A tyrosine surrounded by acidic side chains marks this site on a MuDRA-like transposase from Cucumis melo var. makuwa, and nonpolar strand residues lie nearby. The binder is a 124-residue nanobody. Every structure and outcome here comes from computation, and nothing has been measured.

Target sequence: MAHVRMLVRYGGAWDDGRRKYEGGVLKGIVVPKEITHKDLQYELYDLAEVDPTKFDIKIRCIYEIKGEKEAPPFELSNDHDLKFYILSENPLEVPLYYHLSLQATEA

Starting nanobody: QVQLQESGGGLVQAGDSLRLSCAASGRTSSLYGMGWFRQAPGKEREFVAGIRLIDGRTHYADFVKGRFTISRDNVKNTVYLQMNSLKPEDTAVYYCAAQARFGRIRHPEGYDYWGQGTQVTVSS

Folding the sequences together gives this model.
């Protein structure tokens, strides 16, 4: 079974002026290389100990682009985006950042 | 092609501890995770605790936090559930389960093999 290690960050905030992620938690996870986007989302919900029926999730990373000083965040929205991420040569140098937001089901 | 054997259930008093064991045999090298579920009479089977076998990461239901601990003996392909501070509400049949694919750790549909269960009864 082939696995990949990922660094993930959550619970922090992006600094508007610096476009830097501040605070939060940094964790390592080990998942199969063939993991689906849906199953990755469930793993990330579980890591943050939140109910996936009450929270939405957004997953992003920042690739280095030669000639660009502040590359924009890349959103991992589907299996293709995730496969592209996993096939990169150095996933540990490109952390995943995820944001959990409460759905409007309790208001 | 995987067989699971639970042991360690029984009758105890509130406040007591028990340790459940689940021995896996057969084609165990391909398992992604193992977990414990429980089912009380007239209720749905519910997740108790789970462990990913590649890295040992653990998961717990909210009602268990602080009282139960899942662990693994890497050599024996055995998973344990240490249950402390037992309450009458913990009375149930406890099932061991194993994942042949990388499924949801907290959900029964993520598990492909199931044991026959062991009864845990907690009297007040």

Numbering runs sequentially along each chain, without an antibody scheme. At the start, the binder's Tyr32 (CDR1) and Ile54 and Asp55 (CDR2) meet the target's N-terminal region and the stretch around Val30. The binder's Arg52 (CDR2) and Phe102, Arg104 and Arg106 (CDR3) face the target's helical Tyr42, Glu43 and Asp46.

## Round 1: Positions 54 and 56

What does I54L/G56E do in CDR2? Computed binding goes up. Leucine rests against the target's His3 and Val30, as isoleucine did, while Glu56 finds no lasting partner. The binder's Asp55 gains a hydrogen bond to the target's Val30 backbone, and its Arg57 settles against Ile29. Neither edit can take sole credit, and both enter the current lead.

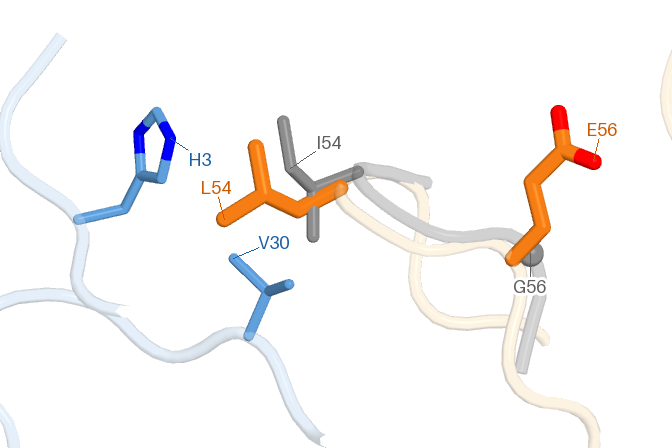
I54L/G56E near the target's His3 and Val30, with old side chains gray, new ones orange and target residues blue. These views use one predicted model apiece and draw its polar contacts as dashes; some don't hold up in repeat predictions, and the text doesn't count them.

## Round 2: Position 110

How does G110R fare in CDR3? Computed binding goes up, and the edit is kept. Glycine made no stable contact, whereas arginine forms a salt bridge with the target's Asp39. That charge pair probably outweighs the lost contact between the binder's Leu54 and the target's His3.

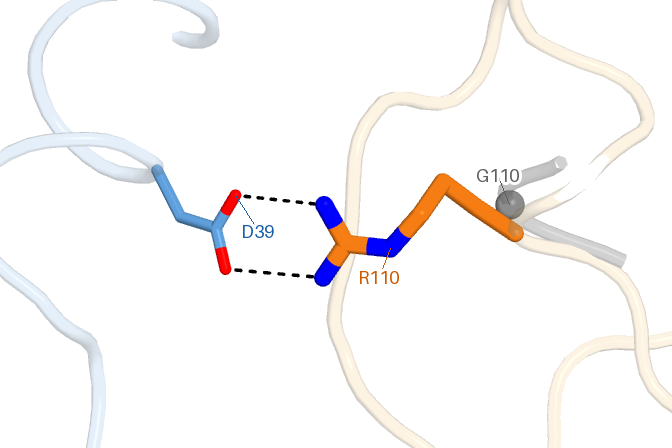
G110R with the target's Asp39.

## Round 3: Position 30

Does S30N in CDR1 matter? Computed binding holds steady, so the current lead stays. Serine and asparagine both merely graze the target's Met1.

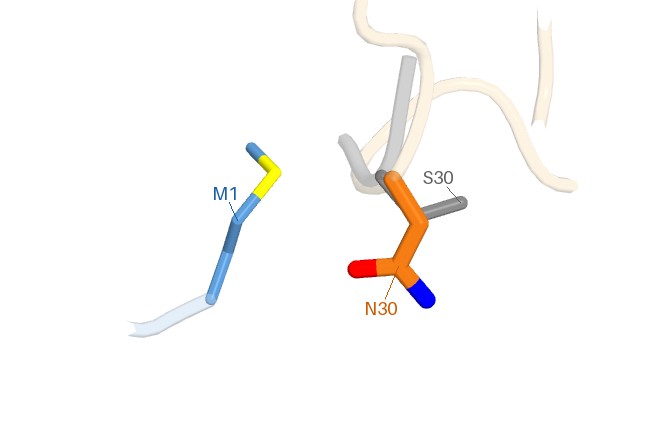
S30N with the target's Met1.

## Round 4: Positions 54 and 110

What follows from the reversions L54I/R110G? Computed binding goes down, and both are dropped. Isoleucine trades the target's Val31 for His3, and glycine gives up the Asp39 salt bridge. The binder's Asp55 also loses its hydrogen bond. The missing charge pair is a likely cause, though this round cannot separate the edits.

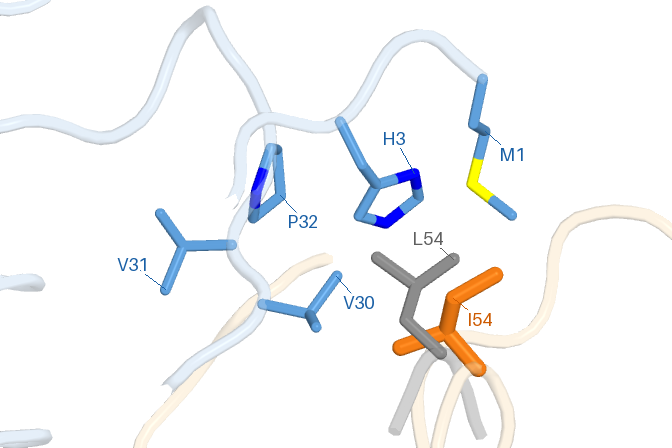
L54I with the target's Met1, His3, Val30, Val31 and Pro32.

## Round 5: Positions 32 and 55

And Y32M/D55Y, spanning CDR1 and CDR2? Down goes computed binding, leaving the current lead in place. Methionine touches the target's His3 instead of Met1 and Pro32. The new Tyr55 lies against the target's Ile29 and Val30 but lacks aspartate's hydrogen bond, and the binder's Arg57 loses its salt bridge to Glu43. Either edit could be responsible.

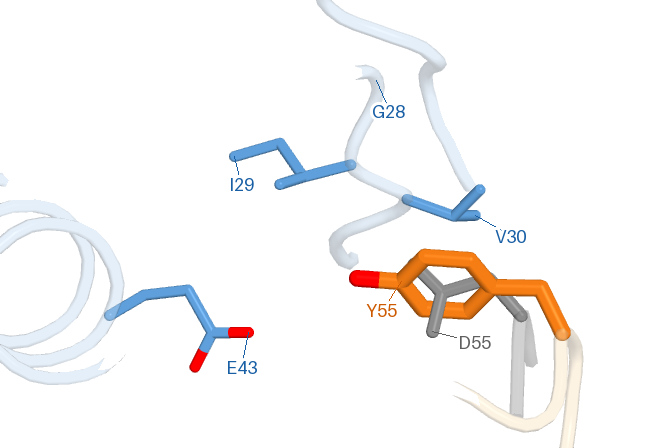
D55Y with the target's Gly28, Ile29, Val30 and Glu43.

## Round 6: Positions 29 and 54

Where does S29D/L54I leave us? Computed binding is about the same, and neither edit is kept. In CDR1, aspartate only brushes the target's Met1, as serine did. Isoleucine again exchanges the target's Val31 for His3. Its apparent harmlessness here points toward R110G as the trouble in round 4.

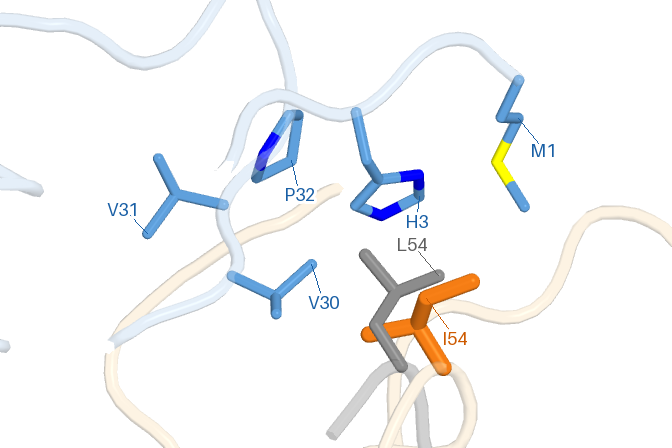
L54I beside the target's Met1, His3, Val30, Val31 and Pro32.

## Round 7: Position 59

What about H59F in CDR2? Computed binding barely moves, and histidine stays. Either ring lies against the target's Asp46, suggesting that histidine's polar nitrogens add little here.

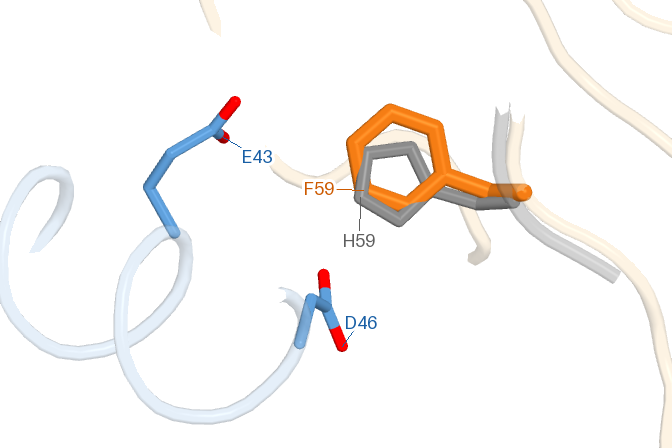
H59F with the target's Glu43 and Asp46.

## Round 8: Position 104

What comes of R104L in CDR3? Computed binding stays level, so the edit is set aside. Leucine keeps arginine's contact with the target's Tyr42, adds Pro52, and hydrogen bonds to Asp46 through its backbone. These gains may be offset by the binder's Arg57 leaving the target's Glu43 and approaching the like-charged Lys27.

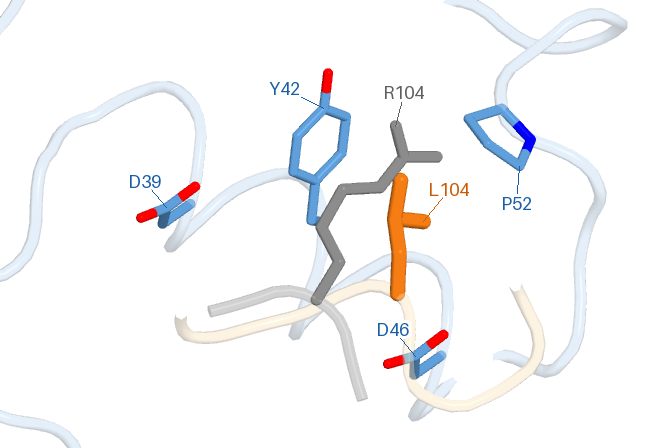
R104L with the target's Asp39, Tyr42, Asp46 and Pro52.

## Round 9: Position 104 again

Is R104K any different? Computed binding is again essentially unchanged, and arginine remains. Lysine leans on the target's Tyr42 just as arginine does, so a flexible carbon chain seems sufficient in the current lead.

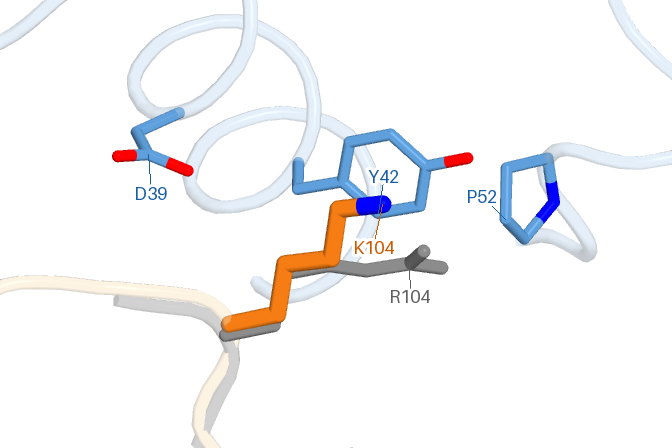
R104K with the target's Asp39, Tyr42 and Pro52.

## Round 10: Position 52

How does CDR2 take R52M? Computed binding holds, and the current lead is retained. Arginine's salt bridge to the target's Glu43 gives way to a glancing touch from methionine. The binder's Arg104 picks up a salt bridge with the target's Asp39, which may compensate.

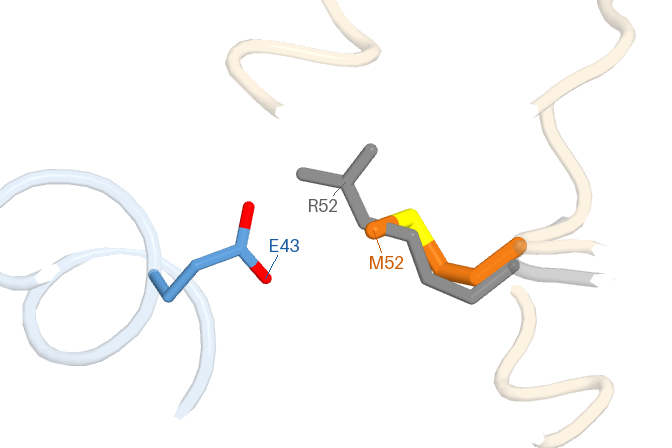
R52M with the target's Glu43.

## Round 11: Position 52 again

What happens with R52S? Computed binding goes down, so Arg52 stays. Serine loses hold of the target's Glu43 altogether. The binder's Arg104 again pairs with the target's Asp39, but now also crowds the positive Lys38. Since uncharged methionine is tolerated, side-chain length may matter more than charge at position 52.

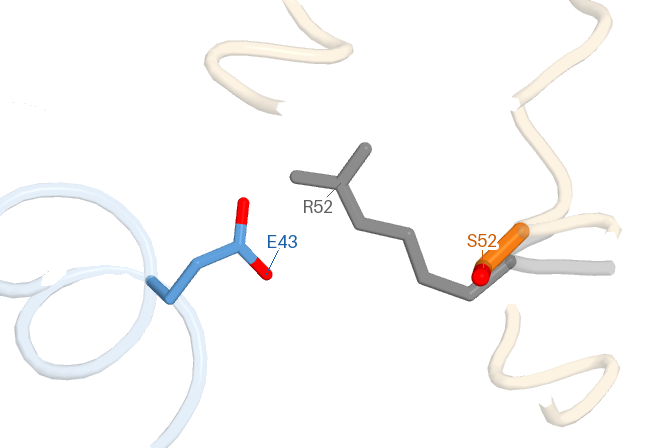
R52S with the target's Glu43.

## Round 12: Position 54

What does the polar edit L54N bring? No real shift in computed binding, and leucine stays. Asparagine leaves the target's Val30 and Val31 to hydrogen bond with His3, apparently an even trade. Elsewhere, the binder's Phe102 reaches the target's Asp39, and Arg104 reaches Asp46 and Pro52.

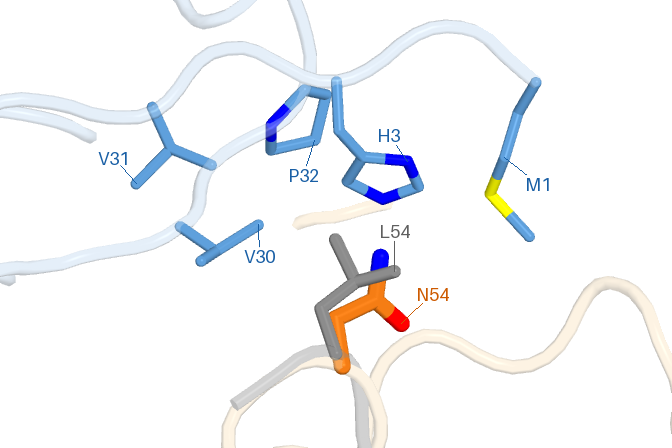
L54N with the target's Met1, His3, Val30, Val31 and Pro32.

## Round 13: Position 108

What is the effect of P108E in CDR3? Computed binding goes up, and the edit joins the current lead. Neither proline nor glutamate holds on to the target. The binder's Arg104 gains a salt bridge to the target's Asp46 and touches Pro52, while Phe102 meets Asp39. Removing proline may let the loop resettle, but round 12 shows the same shifts without a gain, so contacts alone do not explain this.

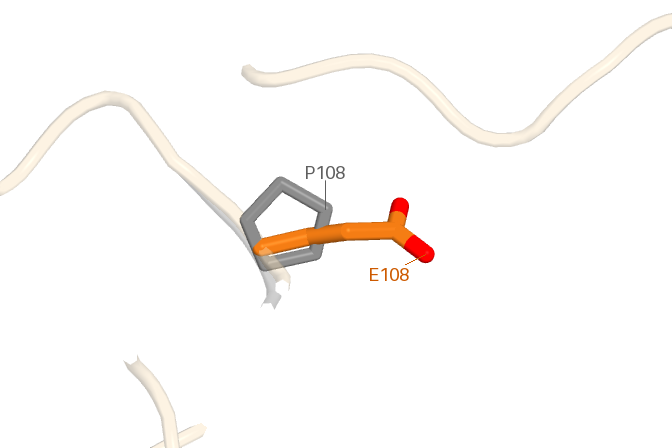
P108E, with no target residue close enough to be drawn.

## Round 14: Position 104 with a ring

How does R104Y compare? Computed binding goes down sharply, and the edit is discarded. Tyrosine still touches the target's Tyr42 and Pro52, but a hydrogen bond replaces the salt bridge to Asp46. Leucine was tolerated before that bridge formed, so either the charge now matters or a rigid ring fits poorly.

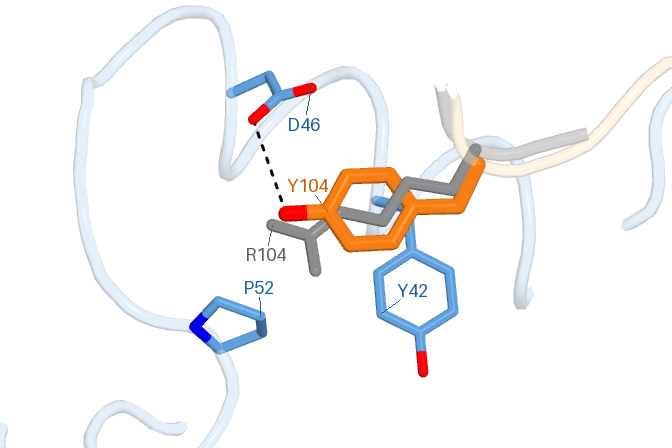
R104Y with the target's Tyr42, Asp46 and Pro52.

## Round 15: Position 54 with a ring

What does L54W do? Computed binding goes far down, so leucine remains. Tryptophan extends beyond the target's Val30 to His3 and Pro32, and hydrogen bonds to the Val30 backbone. However, the binder's Asp55 loses Val30 and its Arg57 loses Ile29. The bulky ring seems to displace its neighbours, whereas the smaller isoleucine and asparagine are accepted.

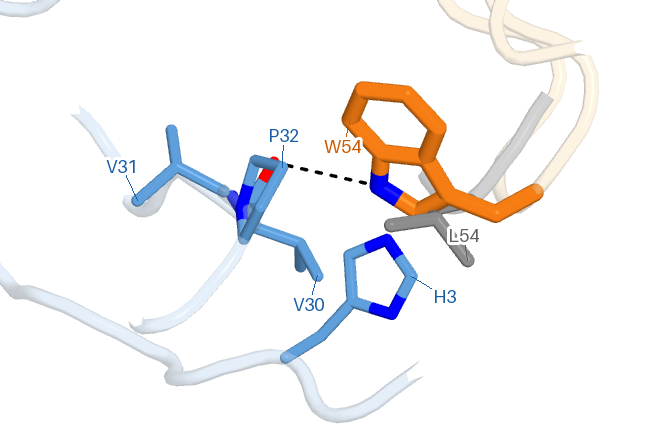
L54W with the target's His3, Val30, Val31 and Pro32.

## Round 16: Position 110 again

And R110G on its own? Computed binding goes down steeply, and arginine is retained. The salt bridge to the target's Asp39 vanishes, as do those from the binder's Arg104 to Asp46 and from its framework Lys65 to Glu49. Arg110 thus appears to steady the wider acidic contact.

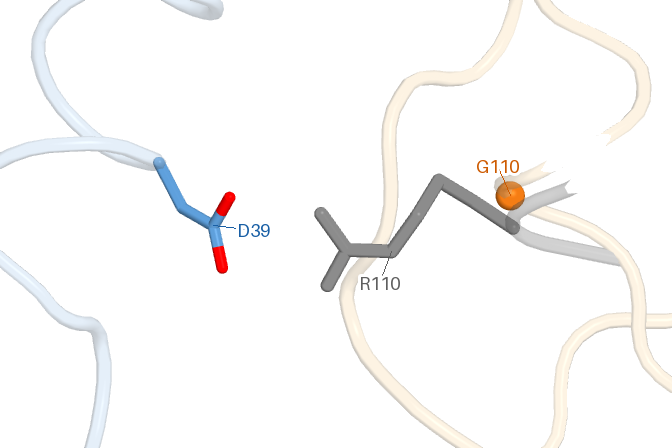
R110G with the target's Asp39.

## Round 17: Position 106

What follows the CDR3 charge reversal R106E? Computed binding goes down by a wide margin, and the current lead stands. A salt bridge to the target's Asp46 becomes a close approach of negative charges, which probably repel. The binder's His107 also leaves the target's Tyr42, and Lys65 parts from Glu49.

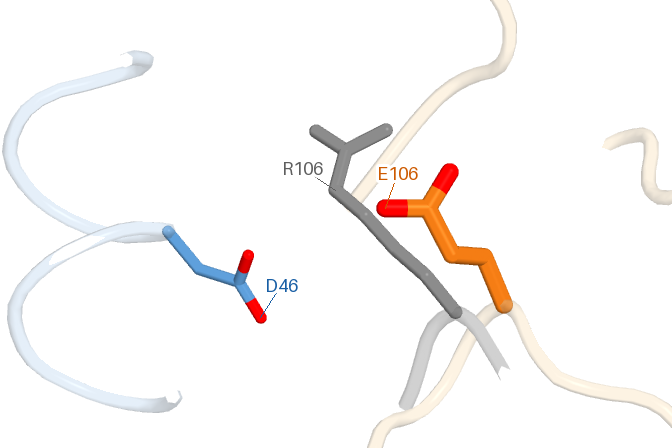
R106E with the target's Asp46.

## Round 18: Position 32

How does Y32R fare in CDR1? Computed binding goes down heavily, so tyrosine stays. Arginine keeps the target's Met1 but loses Pro32, and the binder's Asp55 and Arg57 slip from the target's Val30 and Ile29. A flat ring probably suits the proline surface better than a charged chain.

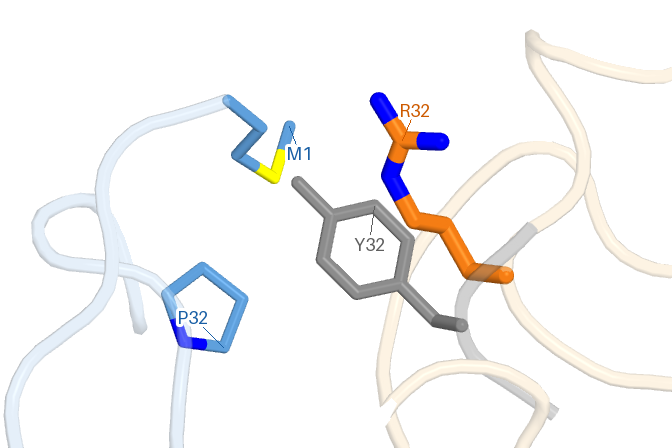
Y32R with the target's Met1 and Pro32.

## Round 19: Position 32 again

And Y32K? Computed binding again goes far down, and the edit is left out. Lysine holds neither the target's Met1 nor Pro32, and the same CDR2 contacts disappear. Every replacement tried for the binder's Tyr32, including methionine in round 5, loses the target's Pro32, suggesting that the ring anchors this side.

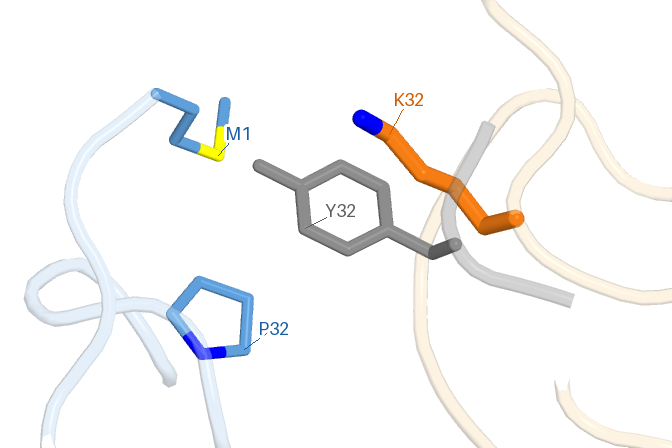
Y32K with the target's Met1 and Pro32.

## What the target wants

The best design carries I54L/G56E/P108E/G110R. Its computed binding is far above that of the start, and its interface is predicted with confidence.

Final nanobody: QVQLQESGGGLVQAGDSLRLSCAASGRTSSLYGMGWFRQAPGKEREFVAGIRLLDERTHYADFVKGRFTISRDNVKNTVYLQMNSLKPEDTAVYYCAAQARFGRIRHEERYDYWGQGTQVTVSS

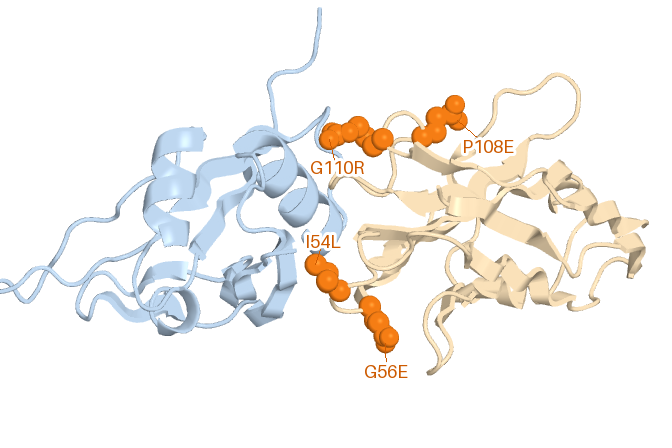
The final complex, with the target pale blue, the binder pale orange and side chains that differ from the start as orange spheres.

On the target's acidic face, the predictions favor positive binder side chains: Arg110 against Asp39, and Arg106 and Arg104 against Asp46. The binder's Arg52 and Arg57 pair with the target's Glu43, although position 52 also accepts a long neutral chain. Along the nonpolar stretch, they favor the binder's Tyr32 over the target's Met1 and Pro32, a medium-sized residue at 54, and Asp55 bonded to the target's Val30 backbone. The binder's Phe102, never varied, spans both regions, and glutamate is preferred to proline at 108 for unclear reasons.

The predictions argue against glycine at binder position 110, negative charge at 106, serine at 52, large rings at 54 or 104, and positive chains in place of Tyr32.